User: A loop aspartate, with an arginine close by, marks this site on the ATP-dependent Clp protease proteolytic subunit from Bacteria candidate phyla. How does my nanobody meet it?

Target: MQIVNYIASGFGIHDSLTVFGREHDAAVTITGYGPIMSMGVLILQAGDIRRMPSNSRMLLHPTSTRISGDIGRAEFHIEEARALYTMYTEIISERVRNAGKEMTPEDVSNLMQANAGVGTHLTSEQALEFGLIDEIV

Starting nanobody: EVQLVESGGGLVQAGGSLRLSCAASGSISRFAVMRWYRQAPGKQRELVASITDSGSTNYVDSVKGRFTISRDNAENTLYLQMNSLKPEDTAVYYCWDRYKSNPNGYYWGQGTQVTVSS

The predicted pose of the binder on its target:
């Protein structure tokens, strides 16, 4: 339940930054300090200039959901979580395709599920090559 | 819709130079990031160089010190100066631009062939 709320907040932040940049006709620069993971990866994608320090790592890792309440409430939350997961993989895969690499939402999901569910770590150079950042700082 | 047209490609001997141009149909001042990519036969398209609207540049290691990306707002053109060319630089070179405040506003050029003979 709280995991779904964190995911929704991440999309809210992403969209707010995109709208802010559009309304002000301004480039938005976002720098990810420390480990860039989960919704941090998505939020970074709202930037016009996406920056990452050379020593930082980006982690594409799976989403987990905790289910509580009656069956009707639980089913509603699963559908919402599934929709947000689909949107997440669609955005990430699109950013990679914009860098000229073949990548589907399923490929993103496979990277997130890799290594016995730990996910996939990217160095700053790998993130740049993937098209998930624009600048190493 | 923005149209991007590359020019300046061709055949050059190793050690030579070429300057690629990318002309945009719209004002380049509206782009947050402009890049050159390349695609060699049998490989995926790869980043070569990028420049931001503030003038910050990035290069992949294989071209650092040899290639220079630049932009000229008065000519409305993105450039890639390629010096000390090597056979491994042989590829189709593409310009790529992204609008400010539009994560889906990416535009690709049609590409220009660069061939470096030994």

Reply: Every structure and binding effect here is inferred by computation, not observed. Numbering runs sequentially along each chain, without an antibody scheme. The binder's Arg35, in CDR1, forms a salt bridge with that aspartate, target Asp134, near target Arg50. CDR2 meets the target's strand residues Ile49 and Glu135, while CDR3 reaches its Asp48 loop and neighboring helices.

User: What happens with binder Ser50 to Thr and Ser101 to Asn?

Reply: Ser50, in CDR2, grazes target Asp134. Ser101, in CDR3, rests against target Gly21 and Arg22 and hydrogen-bonds to Gly21, Ala26 and Asp48. The predicted effect is positive, and this becomes the working design. Thr50 also brushes target Leu128, while Asn101 keeps all but the Gly21 bond. These small shifts do not reveal which substitution helps.

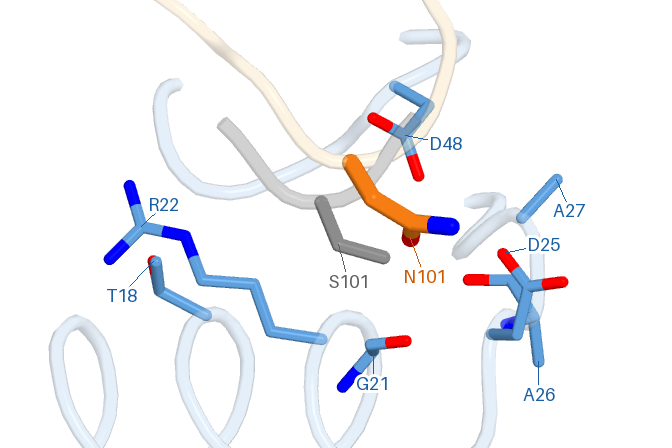
Ser101 to Asn, with the old side chain gray, the new one orange, and target residues including Gly21, Arg22, Ala26 and Asp48 blue. Dashes in these pictures mark polar contacts in a single prediction; the discussion ignores those that don't recur across predictions.

User: And Thr52 to Ile?

Reply: This CDR2 threonine leans on target Ile49. The modelled interaction is about the same, so the working design stands. Isoleucine keeps that contact, while binder Ser56 loses its packing against target Glu135. Extra hydrophobic bulk apparently buys little.

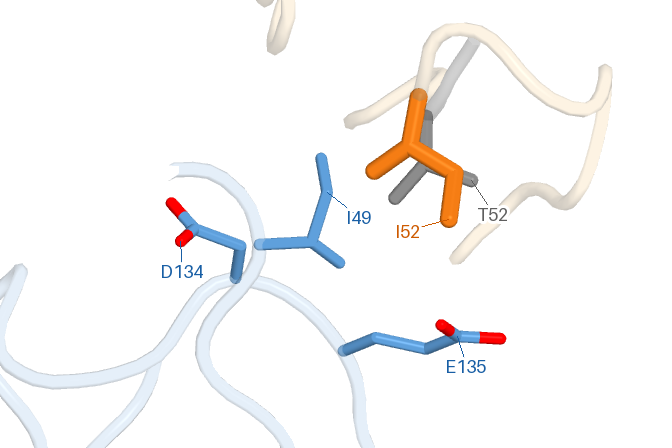
Thr52 to Ile beside target Ile49, Asp134 and Glu135.

User: What about Thr52 to Asn?

Reply: Starting from the same contact with target Ile49, the predicted effect is neutral, and threonine stays. Asparagine keeps that contact and hydrogen-bonds to target Glu135, but binder Ser56 again loses its packing, perhaps cancelling the gain.

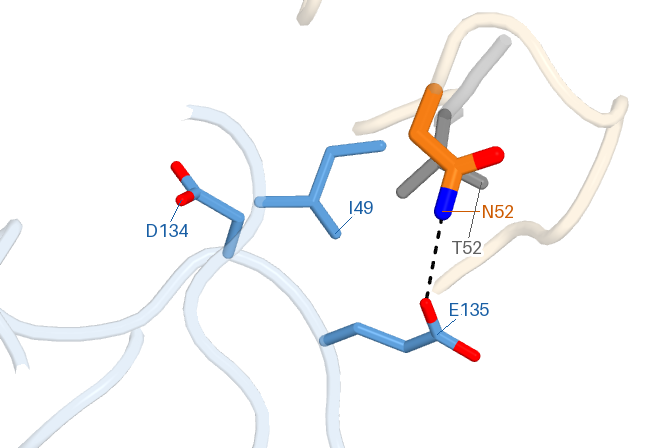
Thr52 to Asn beside target Ile49, Asp134 and Glu135.

User: In CDR3, what does Asn104 to Lys do?

Reply: Asn104 skims the target's helical Glu94, Arg95 and Asn98. By the model, this design is about as likely to bind, and it is not kept. Lysine lies against Glu94 without a salt bridge, which may be why the opposite charges bring no benefit.

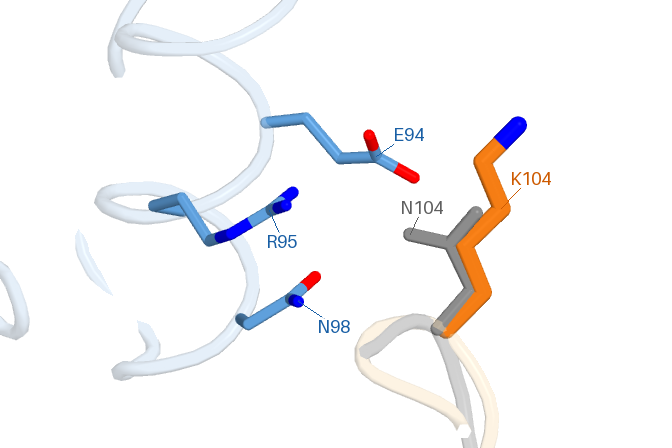
Asn104 to Lys with target Glu94, Arg95 and Asn98.

User: How about Ser54 to Asp in CDR2?

Reply: Ser54 has no stable contact with the target. The modelled interaction gets weaker, so serine remains. Aspartate puts a negative charge near target Glu135, making repulsion the likely cause.

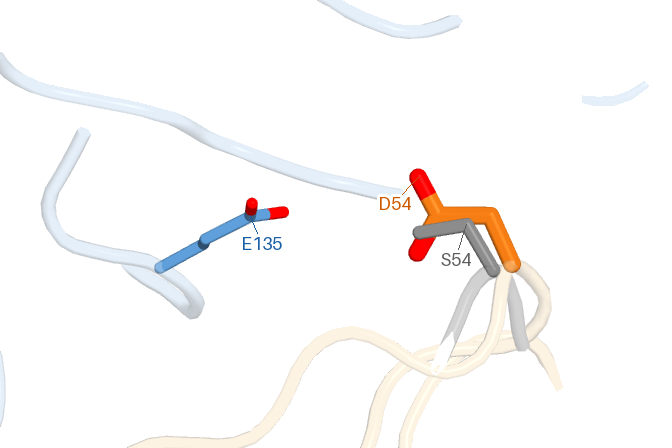
Ser54 to Asp near target Glu135.

User: And Ser56 to Asn, in the same loop?

Reply: Ser56 touches target Glu135 and hydrogen-bonds to it. This design is more likely to bind, by the model, and becomes the working design. Asn56 keeps the packing without the bond, while binder Thr52 and Ser54 both gain hydrogen bonds to Glu135. The benefit seems indirect, with neighboring hydroxyls better placed around the carboxylate.

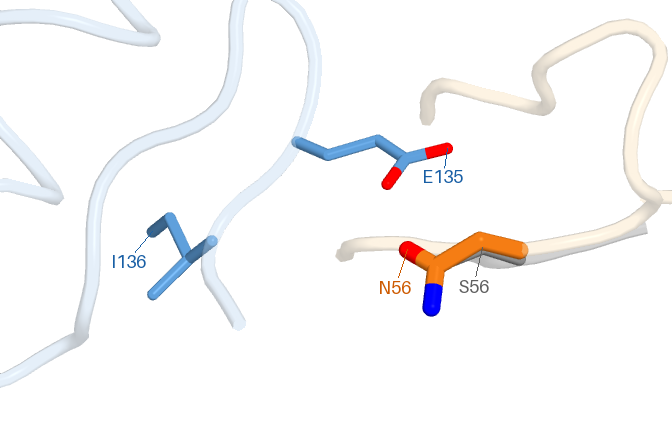
Ser56 to Asn with target Glu135 and Ile136.

User: What follows from binder Thr50 to Lys with Asn58 to Met?

Reply: Thr50 lightly touches target Leu128 and Asp134. Asn58, also in CDR2, sits against target Glu135 and Ile136, bonding to the latter's backbone. The predicted effect is strongly negative, and both are dropped. No reliable binding pose emerges. Methionine cannot replace the amide's hydrogen bonding, and lysine may crowd its position, so either could be responsible.

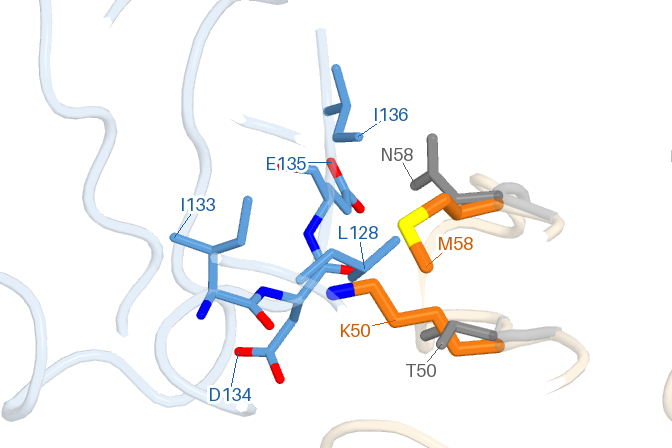
Asn58 to Met and Thr50 to Lys, overlaid on the earlier pose, near target Leu128, Asp134, Glu135 and Ile136.

User: What about Asn58 to His with binder Arg98 to Leu?

Reply: Asn58 holds the backbone of target Ile136. Arg98, in CDR3, forms a salt bridge with target Asp134 and bonds to the backbone of target Asp48, close to target Arg50. The model makes this design far less likely to bind, and it is set aside. Its placement is uncertain, though losing either set of polar contacts could explain the result.

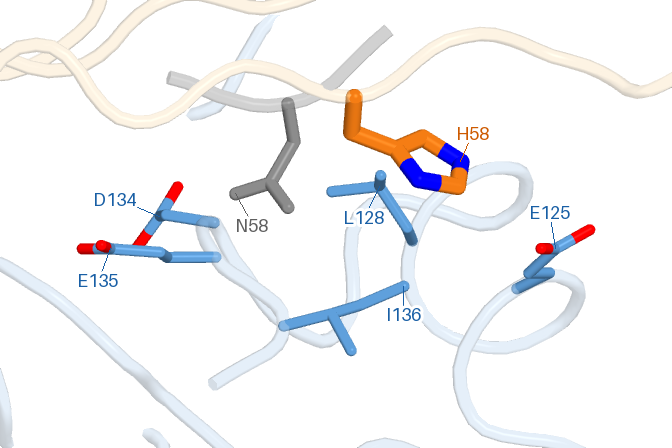
Asn58 to His with target residues including Asp134, Glu135 and Ile136.

User: And binder Arg98 to Ile alone?

Reply: Here only the arginine linking target Asp134 and Asp48 changes. The modelled interaction gets much weaker, so arginine stays. There is no dependable pose to inspect, but isoleucine offers neither charge nor side-chain hydrogen bonds. Those apparently outweigh any repulsion from target Arg50.

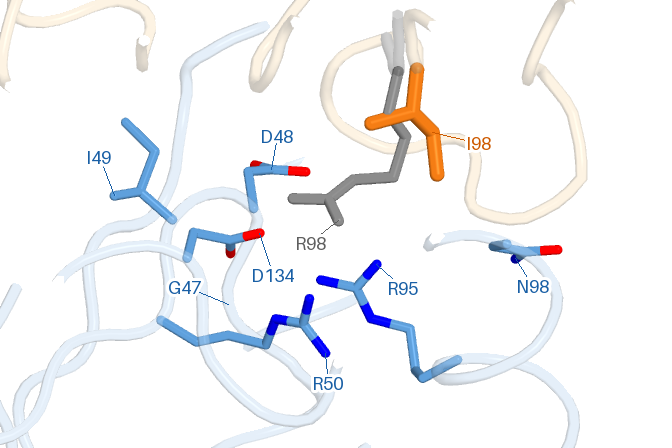
Arg98 to Ile among target residues including Asp48, Arg50 and Asp134.

User: How do Arg30 to Ser and Thr52 to Leu fare?

Reply: Arg30, in CDR1, makes no lasting target contact, while Thr52 now touches target Ile49 and bonds to Glu135. Together they have a strongly negative predicted effect, and neither is kept. Leucine touches both target residues but loses the bond. The binder also loses Ser54's bond to Glu135, Asn56's packing there and Asn58's bond to target Ile136. Disruption of this network is plausible, although Arg30's share is unknown.

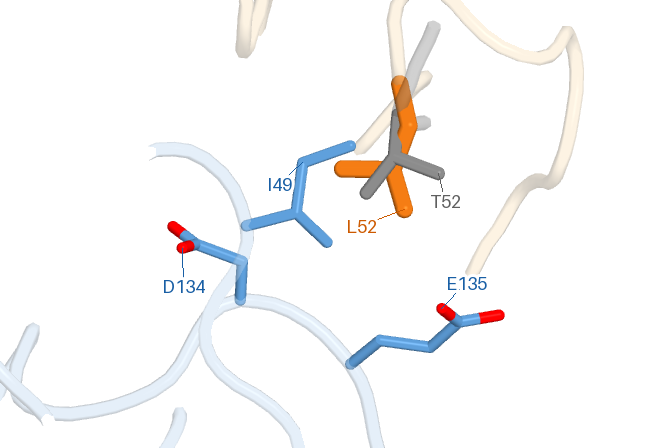
Thr52 to Leu beside target Ile49, Asp134 and Glu135.

User: What of Tyr99 to Leu and Tyr106 to Phe, both in CDR3?

Reply: Tyr99 just reaches target Asp48, and Tyr106 lies against target Asn98 with a hydrogen bond. The modelled interaction gets stronger, and both enter the working design. Leu99 still grazes Asp48, and Phe106 keeps the packing without the bond. Binder Trp96 takes over packing against target Ala99 from framework Tyr37 and Trp108. The hydroxyl at 106 seems dispensable, but neither substitution can be credited alone.

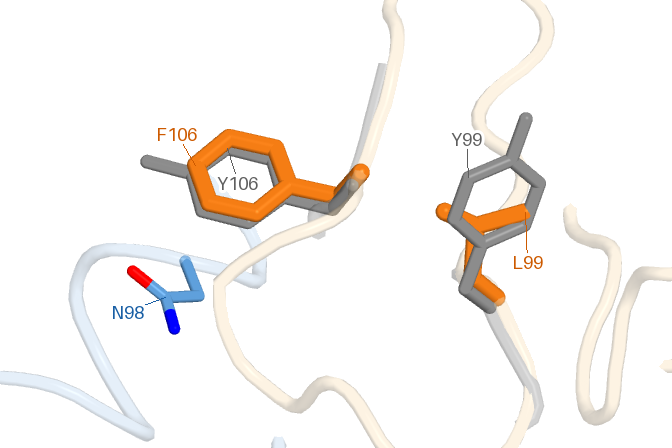
Tyr106 to Phe and Tyr99 to Leu with target Asn98.

User: What about Thr52 to Leu with Asn101 to Asp?

Reply: Thr52 contacts target Ile49, Asp134 and Glu135, bonding to the last. Asn101 now bonds to target Gly21, Ala26 and Asp48. Binding becomes far less likely, by the model, so the working design is unchanged. No pose is trustworthy. Neither new side chain can ordinarily donate a hydrogen bond, so both may contribute.

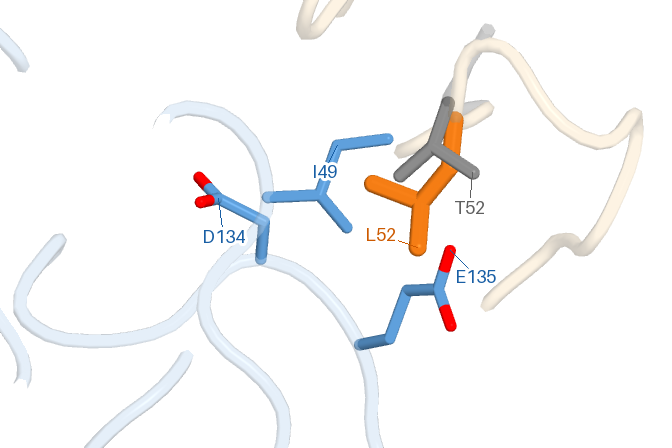
Thr52 to Leu, overlaid on the earlier pose, with target Ile49, Asp134 and Glu135.

User: And Ala32 to Leu with Phe106 to Tyr?

Reply: Ala32, in CDR1, rests on target Asp48, and Phe106 on target Asn98. The predicted effect is negative, and the pair is dropped. Leucine additionally reaches target Ala27 and Ile49, while tyrosine packs without regaining its bond. Binder Lys100 gains contact with target Asp25, and packing on target Ala99 passes from Trp96 to Tyr37. These contacts do not clearly explain the decline.

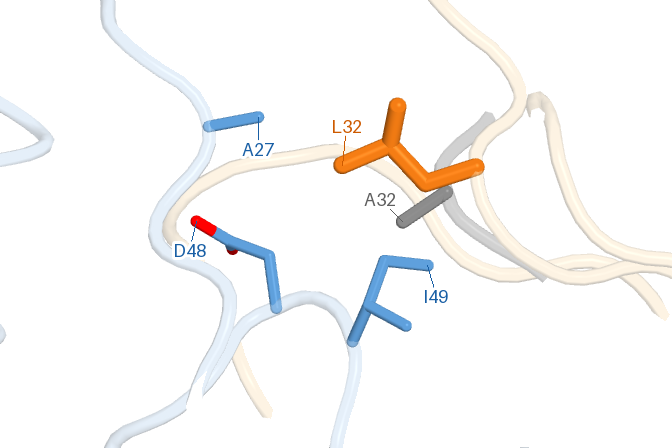
Ala32 to Leu with target Ala27, Asp48 and Ile49.

User: What do Ala32 to Lys and Arg35 to Ile do?

Reply: Ala32 touches target Asp48, while Arg35 pairs with target Asp134 and bonds to the backbone of target Ile133. A much weaker modelled interaction results, and neither carries forward. The binder cannot be placed with confidence. Losing the salt bridge is a likely cost, though lysine may also fit poorly.

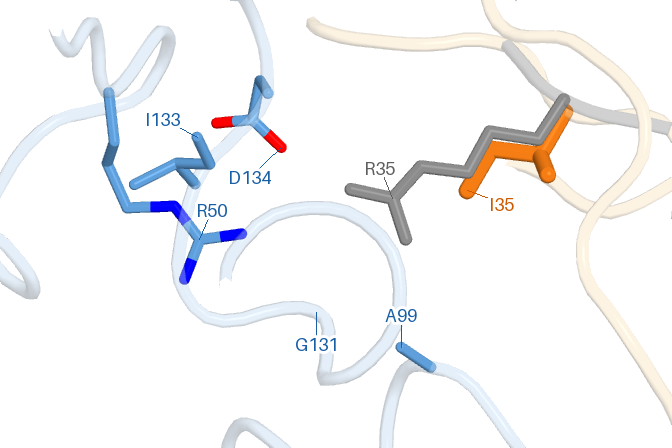
Arg35 to Ile, overlaid on the earlier pose, near target Arg50, Ile133 and Asp134.

User: How about Thr52 to Gln with Asp53 to Gly?

Reply: Thr52 bonds to target Glu135 and touches Ile49 and Asp134, while its neighbor Asp53 brushes target Ile49. The predicted effect is strongly negative, so both are discarded. No convincing pose appears. Glutamine may be too long for the network, or glycine may loosen CDR2.

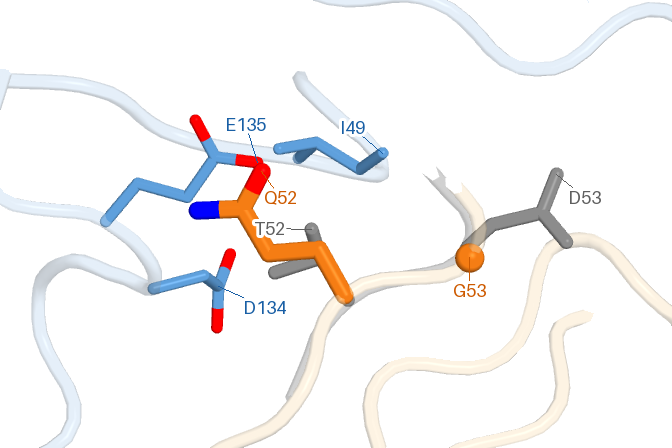
Thr52 to Gln and Asp53 to Gly, overlaid on the earlier pose, with target Ile49, Asp134 and Glu135.

User: Which design comes out best overall?

Reply: It is the working design carrying Ser50 to Thr, Ser56 to Asn, Tyr99 to Leu, Ser101 to Asn and Tyr106 to Phe. By the model, it is far more likely to bind than the start, with moderate confidence in its interface.

Final nanobody: EVQLVESGGGLVQAGGSLRLSCAASGSISRFAVMRWYRQAPGKQRELVATITDSGNTNYVDSVKGRFTISRDNAENTLYLQMNSLKPEDTAVYYCWDRLKNNPNGFYWGQGTQVTVSS

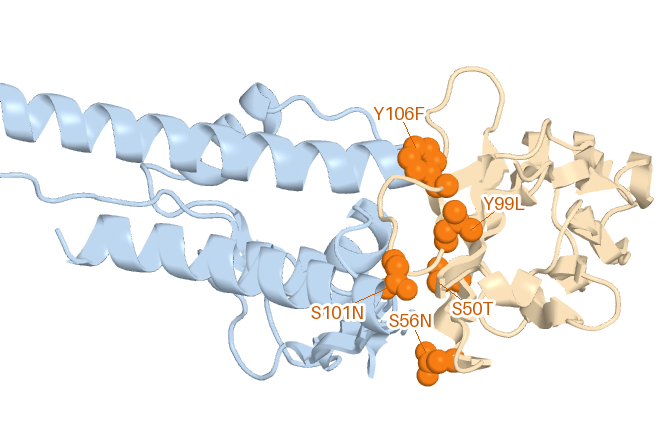
The final complex, with the target pale blue, the binder pale orange and side chains that differ from the start as orange spheres.

User: What does this target want from a binder?

Reply: The predictions favor arginines at binder positions 35 and 98, pairing with target Asp134 and bonding to nearby backbone. The evidence is clearest for Arg98, which is also substituted alone. Around target Glu135 and Ile136, they favor compact, neutral polar side chains: Thr52, Ser54, Asn56 and Asn58. In CDR3, the favored design places Asn101 against the target's backbone at Gly21 and Ala26, and the aromatic Trp96 and Phe106 against target Asn98.

The predictions argue against a negative charge at binder position 54 and against hydrophobic replacements for Arg98. Bulk at 32, aspartate at 101 and replacements for Arg35 or Asn58 are suspect, though only from paired substitutions. Position 52 tolerates isoleucine or asparagine before the Glu135 network forms, but every later design replacing it is predicted to bind much more weakly, so threonine is the favored choice.